The target was the ESAT-6-like protein from Lachnospiraceae.

Target sequence: MGQYVGVDVQVLKNDLDELKESIAALKKTFGQTSSSVESLKSKWKGEAAIQFMNYFAQETQMYEQMIVELELLQEKFAQSQKDYATAKNELRRLVDDFRV

Starting binder sequence: DEDEEDEEVEKIIEKFDEFFKEIEELIKFLPRRAKSSGNEEDRKEIRVRAKKLKKLFYKRKKQERLLKEAKEELEEEE

This is the structural model for those sequences.
Amino acid sequence: MGQYVGVDVQVLKNDLDELKESIAALKKTFGQTSSSVESLKSKWKGEAAIQFMNYFAQETQMYEQMIVELELLQEKFAQSQKDYATAKNELRRLVDDFRV
Amino acid sequence: DEDEEDEEVEKIIEKFDEFFKEIEELIKFLPRRAKSSGNEEDRKEIRVRAKKLKKLFYKRKKQERLLKEAKEELEEEE
């Protein structure tokens, strides 16, 4: 019953695609947000501006740490999907050779 | 009255909340999908990374709470 193996491969591929898309979207939107903050920083002065810039720096530090971990996860998922696909194809080839 | 900065700041804060909310959703899915990944070493590393992400997320929520309390305290002195 090969359909169970096919479902597992498709699930792993879908998770990888979703992770890639989410990371790309996060990076794009964060870059746009950072540009907005830089523009605001040049125009906005005072105690509230200082507090906001401290908040932004703390959030940026957290964001950067999380993106690093997500990118490492993405790399590991991609490696696992490639290894699994390679092993599946090799097994199929061995089965085909034996049937001769 | 420079209320334009307040509106722009509020939008930026909302964007950060959306960022971390999306990251939280990814953290919920990853441990469940680790069973589908290749070998045991890869699954272990995925779990370690997911646990580290949960720890960072918790740390961020604590810092957010402390920042909110500090802002409220400053406003009350006036």

All structures and outcomes described here were predicted by computation, and none was measured experimentally.

The first mutant carried E5->R in the binder's first helix, where the glutamate had rested against target L40 and W44. Predicted binding rose relative to the starting design, and the mutant became the running best. The arginine kept W44 but left L40. Elsewhere, binder I12 gained target S36, while binder F16 and L67 lost target Y55. These contacts did not explain the gain, although removing a negative charge from a very acidic stretch of the binder may have helped.

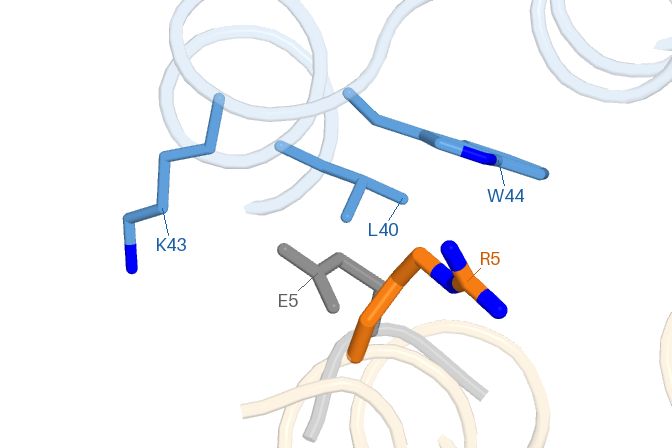
E5->R beside target L40, K43 and W44, with the old side chain in gray, the new one in orange and the target's residues in blue. These views use one predicted model apiece and draw its polar contacts as dashes; the text goes by what most predictions agree on, which may be fewer bonds.

The next edit, R5->I, replaced an arginine that lay against target W44. Mutant and running best were predicted to bind about equally, so arginine stayed. Isoleucine touched both L40 and W44 of the target, while binder F20 lost target M62. A positive charge therefore seemed unnecessary at this position.

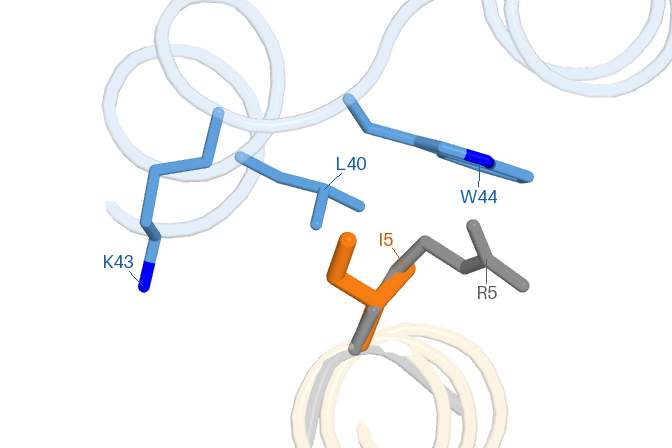
R5->I with target L40, K43 and W44.

D42->L altered the second helix. The aspartate had packed and formed a salt bridge with target K76, hydrogen-bonded to target S80, and sat close to the like charge of target D83. With leucine present, the modelled hold on the target tightened, and the edit was carried forward. Leucine packed against target K76 and F77. Hydrophobic contact and relief from repulsion by D83 probably outweighed the lost polar bonds.

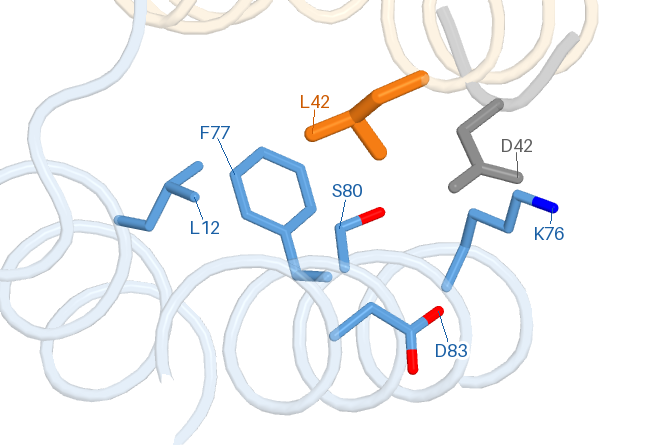
D42->L with target L12, K76, F77, S80 and D83.

F20->Y added a hydroxyl to a first-helix ring that had nestled against target M62, Y63 and M66. Predicted binding dropped, and the edit was discarded. Tyrosine hydrogen-bonded to target E59 but retained only M66 of the earlier partners, and neighbouring binder F19 lost target T29 and F30. Satisfying the hydroxyl may have drawn the ring out of its hydrophobic seat, at a cost the hydrogen bond did not repay.

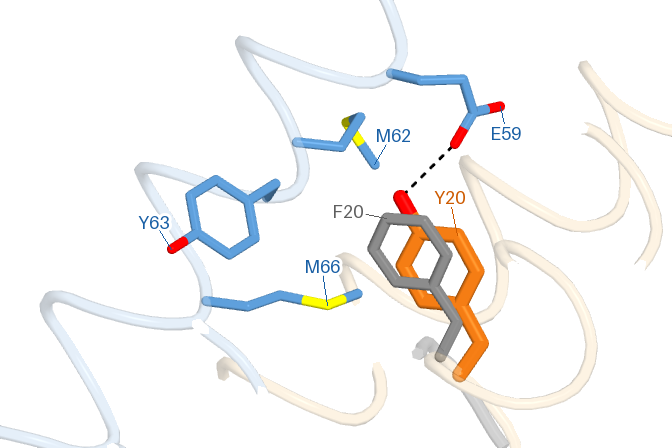
F20->Y with target E59, M62, Y63 and M66.

One mutant combined G38->H and R49->F. The glycine, in the binder's loop, had only grazed target Y84, while the second-helix arginine had lain along target E69, L72 and L73 and formed a salt bridge with E69. The pair was predicted to bind more weakly than the running best, and neither edit was kept. Histidine packed against Y84, and phenylalanine against target M66, E69, L70 and L73. The binder shifted, with its V9 and I12 losing target F52. The missing salt bridge or the added bulk could have been responsible, but the two edits were not tested separately.

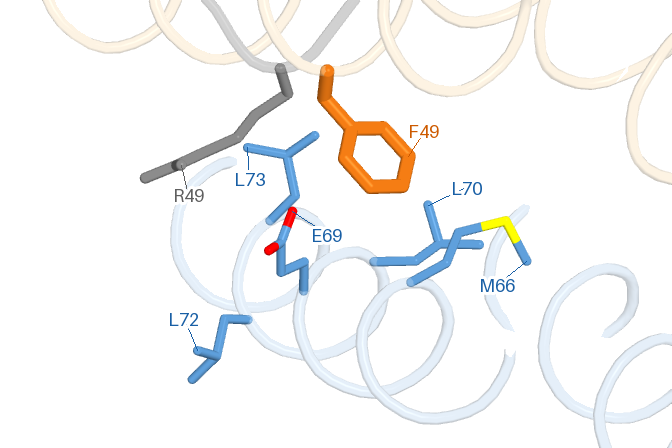
R49->F with target M66, E69, L70, L72 and L73.

L42->F enlarged the side chain resting on target K76 and F77. With phenylalanine present, the predicted hold loosened, so leucine was retained. The ring kept both partners and added target S80, and binder E8 formed a salt bridge with target K43, but binder K15 lost target T29. The contacts gave no clear cause; this site may accommodate a flexible aliphatic chain more easily than a rigid ring.

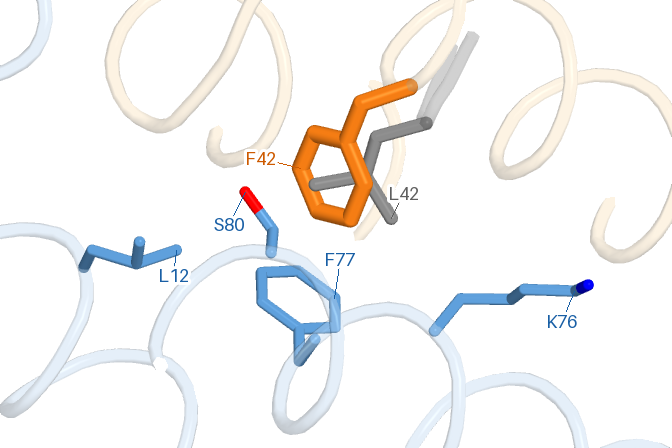
L42->F with target L12, K76, F77 and S80.

R5->I was tried again, now alongside L42, with the arginine still lying on target W44. Predicted binding held steady, and the running best was unchanged. Isoleucine again touched target L40 and W44, while binder E8 paired with target K43 and binder I13 lost target Y55. The repeat supported the idea that arginine and isoleucine served about equally here.

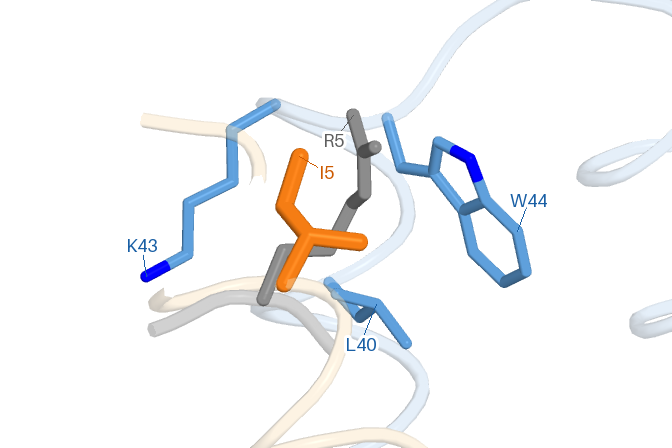
R5->I, in the binder carrying L42, with target L40, K43 and W44.

R5->W put a large aromatic group in place of the same arginine beside target W44. This mutant was computed to bind more weakly than the running best and was set aside. Tryptophan reached target L40, K43 and W44, but binder I12 and K15 lost target T33 and T29, respectively. Its bulk may have disturbed the seating of the first helix, so that broader local contact brought no benefit.

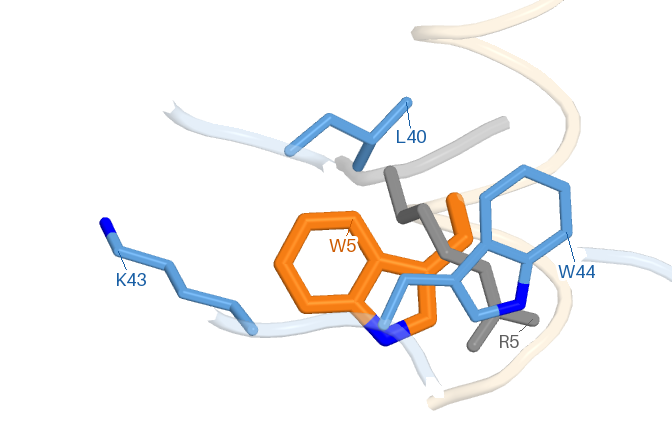
R5->W with target L40, K43 and W44.

L74->G removed a side chain near the end of the second helix that had made no stable contact with the target. The modelled hold stayed about the same, and the edit was not adopted. Glycine made no stable contact either, while target T33 exchanged binder I12 for binder F19. Although glycine tends to destabilize helices, it was probably tolerated because it lay so near the terminus.

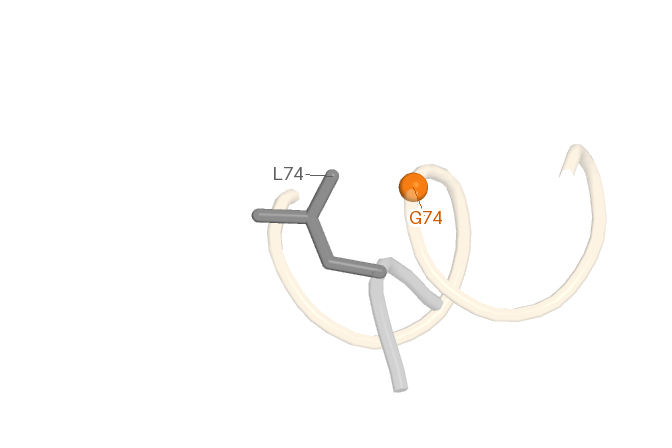
L74->G, with the old binder laid onto the new pose and no target residue near enough to be drawn.

Q63->K changed a second-helix glutamine that had only brushed target Q58 and M62. Predicted binding was essentially unchanged, so glutamine remained. Lysine formed a hydrogen bond to Q58. Such a bond at the rim of an interface competes with water, which may be why it added little.

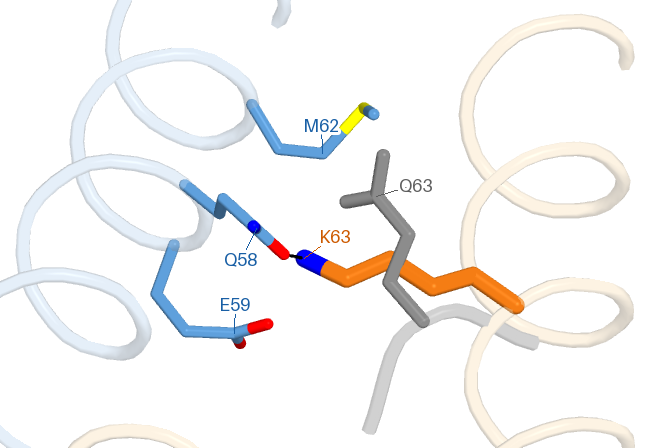
Q63->K with target Q58, E59 and M62.

K71->V replaced a second-helix lysine that had no lasting contact with the target. The mutant was predicted to bind more weakly than the running best and was dropped. Valine also stayed clear of the target, while binder L74 gained target A48 and binder I12 lost target T33. Any effect was presumably indirect, perhaps arising from the lower helix propensity of valine or the loss of a surface charge.

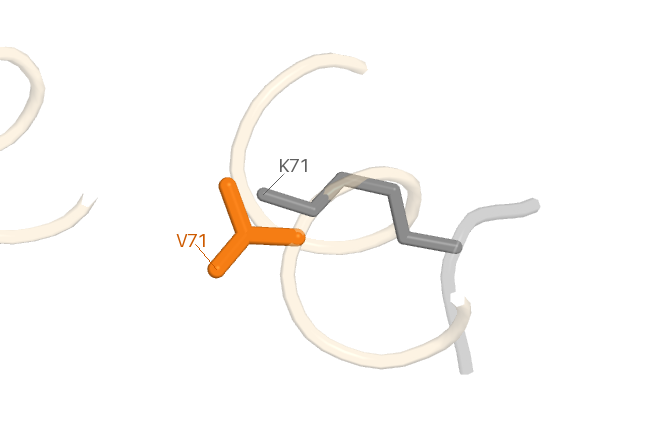
K71->V, with the old binder laid onto the new pose and no target residue within drawing range.

K59->E reversed the charge of a second-helix residue that had leaned on target M62. With glutamate present, the expected hold was about the same, and lysine was kept. The glutamate made no persistent target contact, and binder K15 lost target T29. The contact with M62 apparently contributed little in this pose.

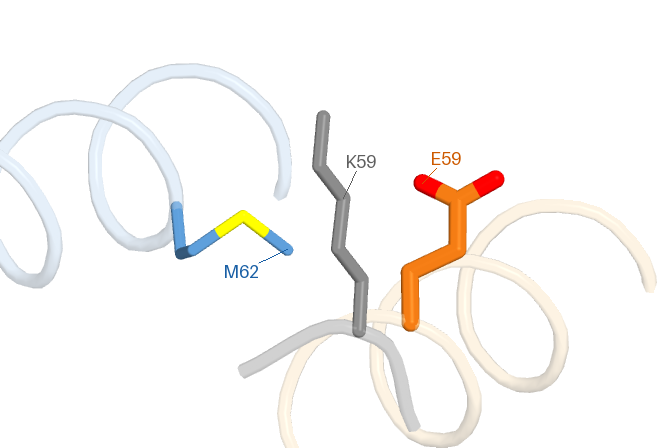
K59->E with target M62.

I13->V shortened a first-helix side chain that packed against target Y55. Predicted binding held level, and the running best stood. Valine still reached Y55, although binder I12 lost target T33. The smaller branched side chain seemed sufficient for this contact.

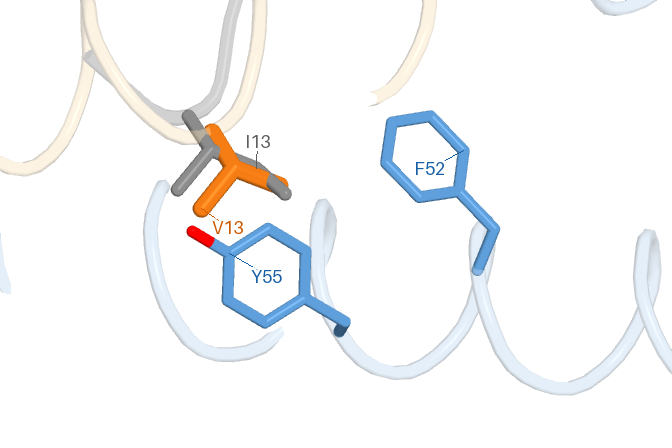
I13->V with target F52 and Y55.

F19->K replaced a first-helix ring that had sat against target L26, T29 and F30. Compared with the running best, the mutant was predicted to bind more weakly, and it was not retained. Lysine kept L26 and T29 but lost F30, while binder F16 gained target Y63. The likely cost was the loss of aromatic packing, together with a charge placed on a largely hydrophobic surface.

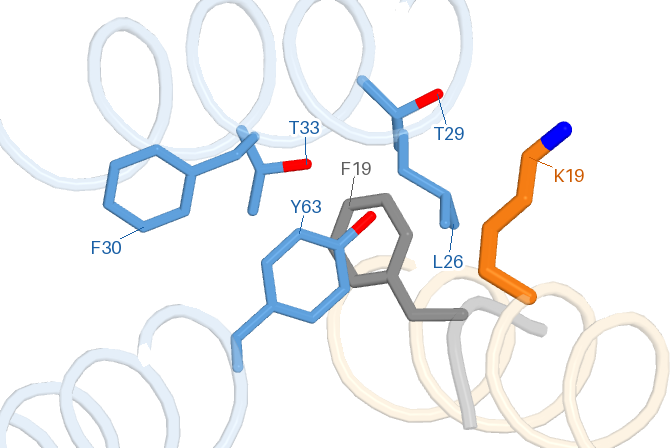
F19->K with target L26, T29, F30, T33 and Y63.

L56->V shortened a residue in the middle of the second helix that had packed against target Q65 and M66. With valine present, the predicted hold tightened greatly, and the mutant became the running best. Valine lay against target M62, Y63 and M66, and the binder as a whole moved into a different pose. Binder R5 switched from target W44 to K43, binder E8 formed a salt bridge with that lysine, and binder I12 traded target T33 for L40, while binder V9 lost target F52. The shorter side chain may have let the second helix settle closer to the target's hydrophobic face, so the gain probably reflected repacking across the interface.

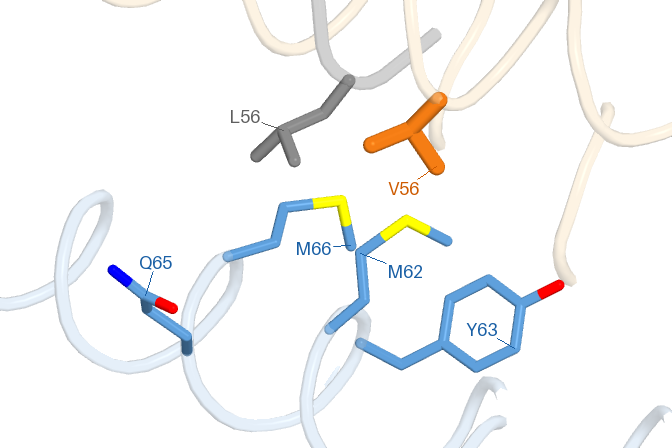
L56->V with target M62, Y63, Q65 and M66.

K15->L and E22->Q were introduced together in the first helix. In the new pose, the lysine had packed against target Q32 and T33 and hydrogen-bonded to Q32, while the glutamate had packed against target A25 and L26 and hydrogen-bonded to target T29. Predicted binding rose, and both edits were carried forward. Leucine kept the lysine's packing without its hydrogen bond, glutamine preserved all the glutamate's contacts, and binder V9 gained target L40. Uncharged side chains may have been easier to bury against this neutral stretch of the target, but neither edit could be credited alone.

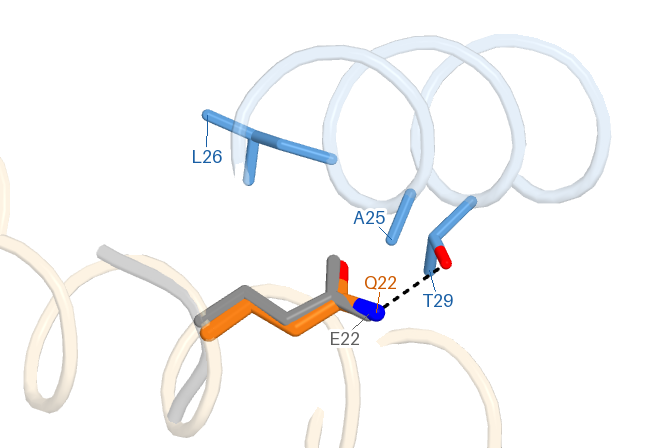
E22->Q with target A25, L26 and T29.

E40->S changed a residue at the start of the second helix that had no regular target partner. Mutant and running best were computed to bind about equally, so glutamate stayed. Serine also found no partner, and binder R33 lost target F77. The position appeared to lie outside the binding surface.

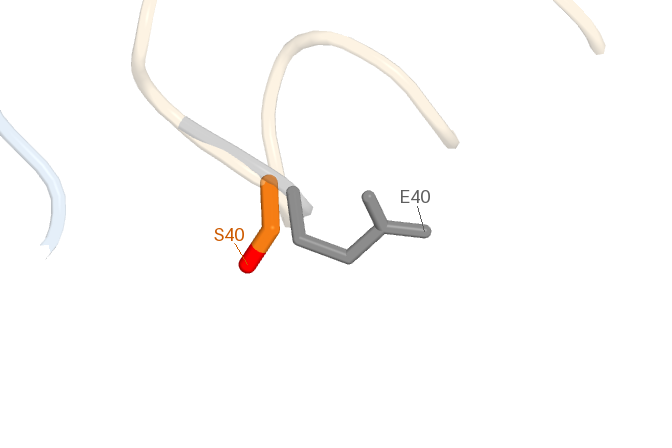
E40->S, with no target residue close enough to appear.

F16->V was paired with R60->E. The first-helix phenylalanine had packed among target T33, V37, F52 and F56, whereas the second-helix arginine had no stable target contact in this pose. With both edits present, the predicted hold loosened sharply, and neither was kept. Valine only skimmed target T33 and Y63. Glutamate packed against target M62 and Y63 but lay near the like charge of target E59, and binder E45 lost its salt bridge to target K76. An emptied hydrophobic pocket and charge repulsion were both plausible causes, and their shares could not be separated.

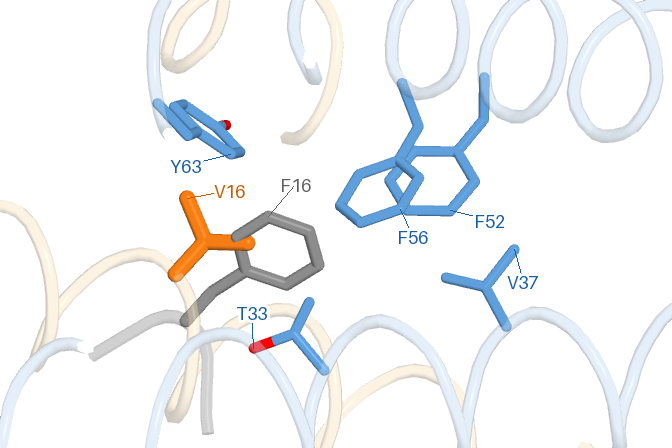
F16->V with target T33, V37, F52, F56 and Y63.

The best design overall carried E5->R, K15->L, E22->Q, D42->L and L56->V. It was predicted to bind far better than the starting design, and its interface was modelled with confidence.

Final binder sequence: DEDERDEEVEKIIELFDEFFKQIEELIKFLPRRAKSSGNEELRKEIRVRAKKLKKVFYKRKKQERLLKEAKEELEEEE

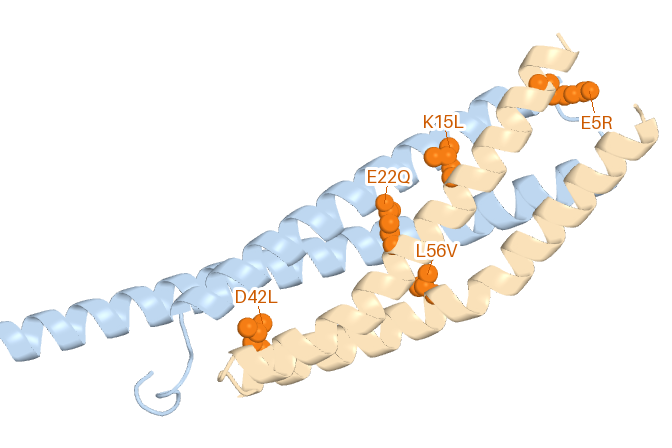
The final complex, with the target in pale blue, the binder in pale orange and the side chains that differ from the start as orange spheres.

Overall, the predictions favored two helices presenting a well-fitted hydrophobic surface to this target. In the first helix, binder I12 and F16 covered the patch around target V37 and F52, F19 lay against target L26, F30, Y63 and M66, and F20 met target Y63. Phenylalanine was preferred to lysine at binder position 19 and to tyrosine at 20. In the second helix, aliphatic side chains of modest size did best: valine at 56 against target M62, Y63 and M66, and leucine at 42 against target K76 and F77. Between them, binder I46 and L53 covered target M66, L70, L73 and F77, while farther along binder L66, L67 and A70 met the region from target W44 to Y55, although none of these was varied.

Around this core, the favored design paired binder E8 with target K43, binder E45 with target K76, binder R49 and K52 with target E69, and binder K59 with target E59. Leucine at binder position 15 and glutamine at 22 were favored as a pair, and position 5 accepted arginine or isoleucine before the pose changed. The predictions argued against large rings at binder positions 5 and 42, an acid at 5 or 42, and valine at 71. They also disfavored histidine at 38 combined with phenylalanine at 49 and, most strongly, shrinking F16 while placing an acid near target E59.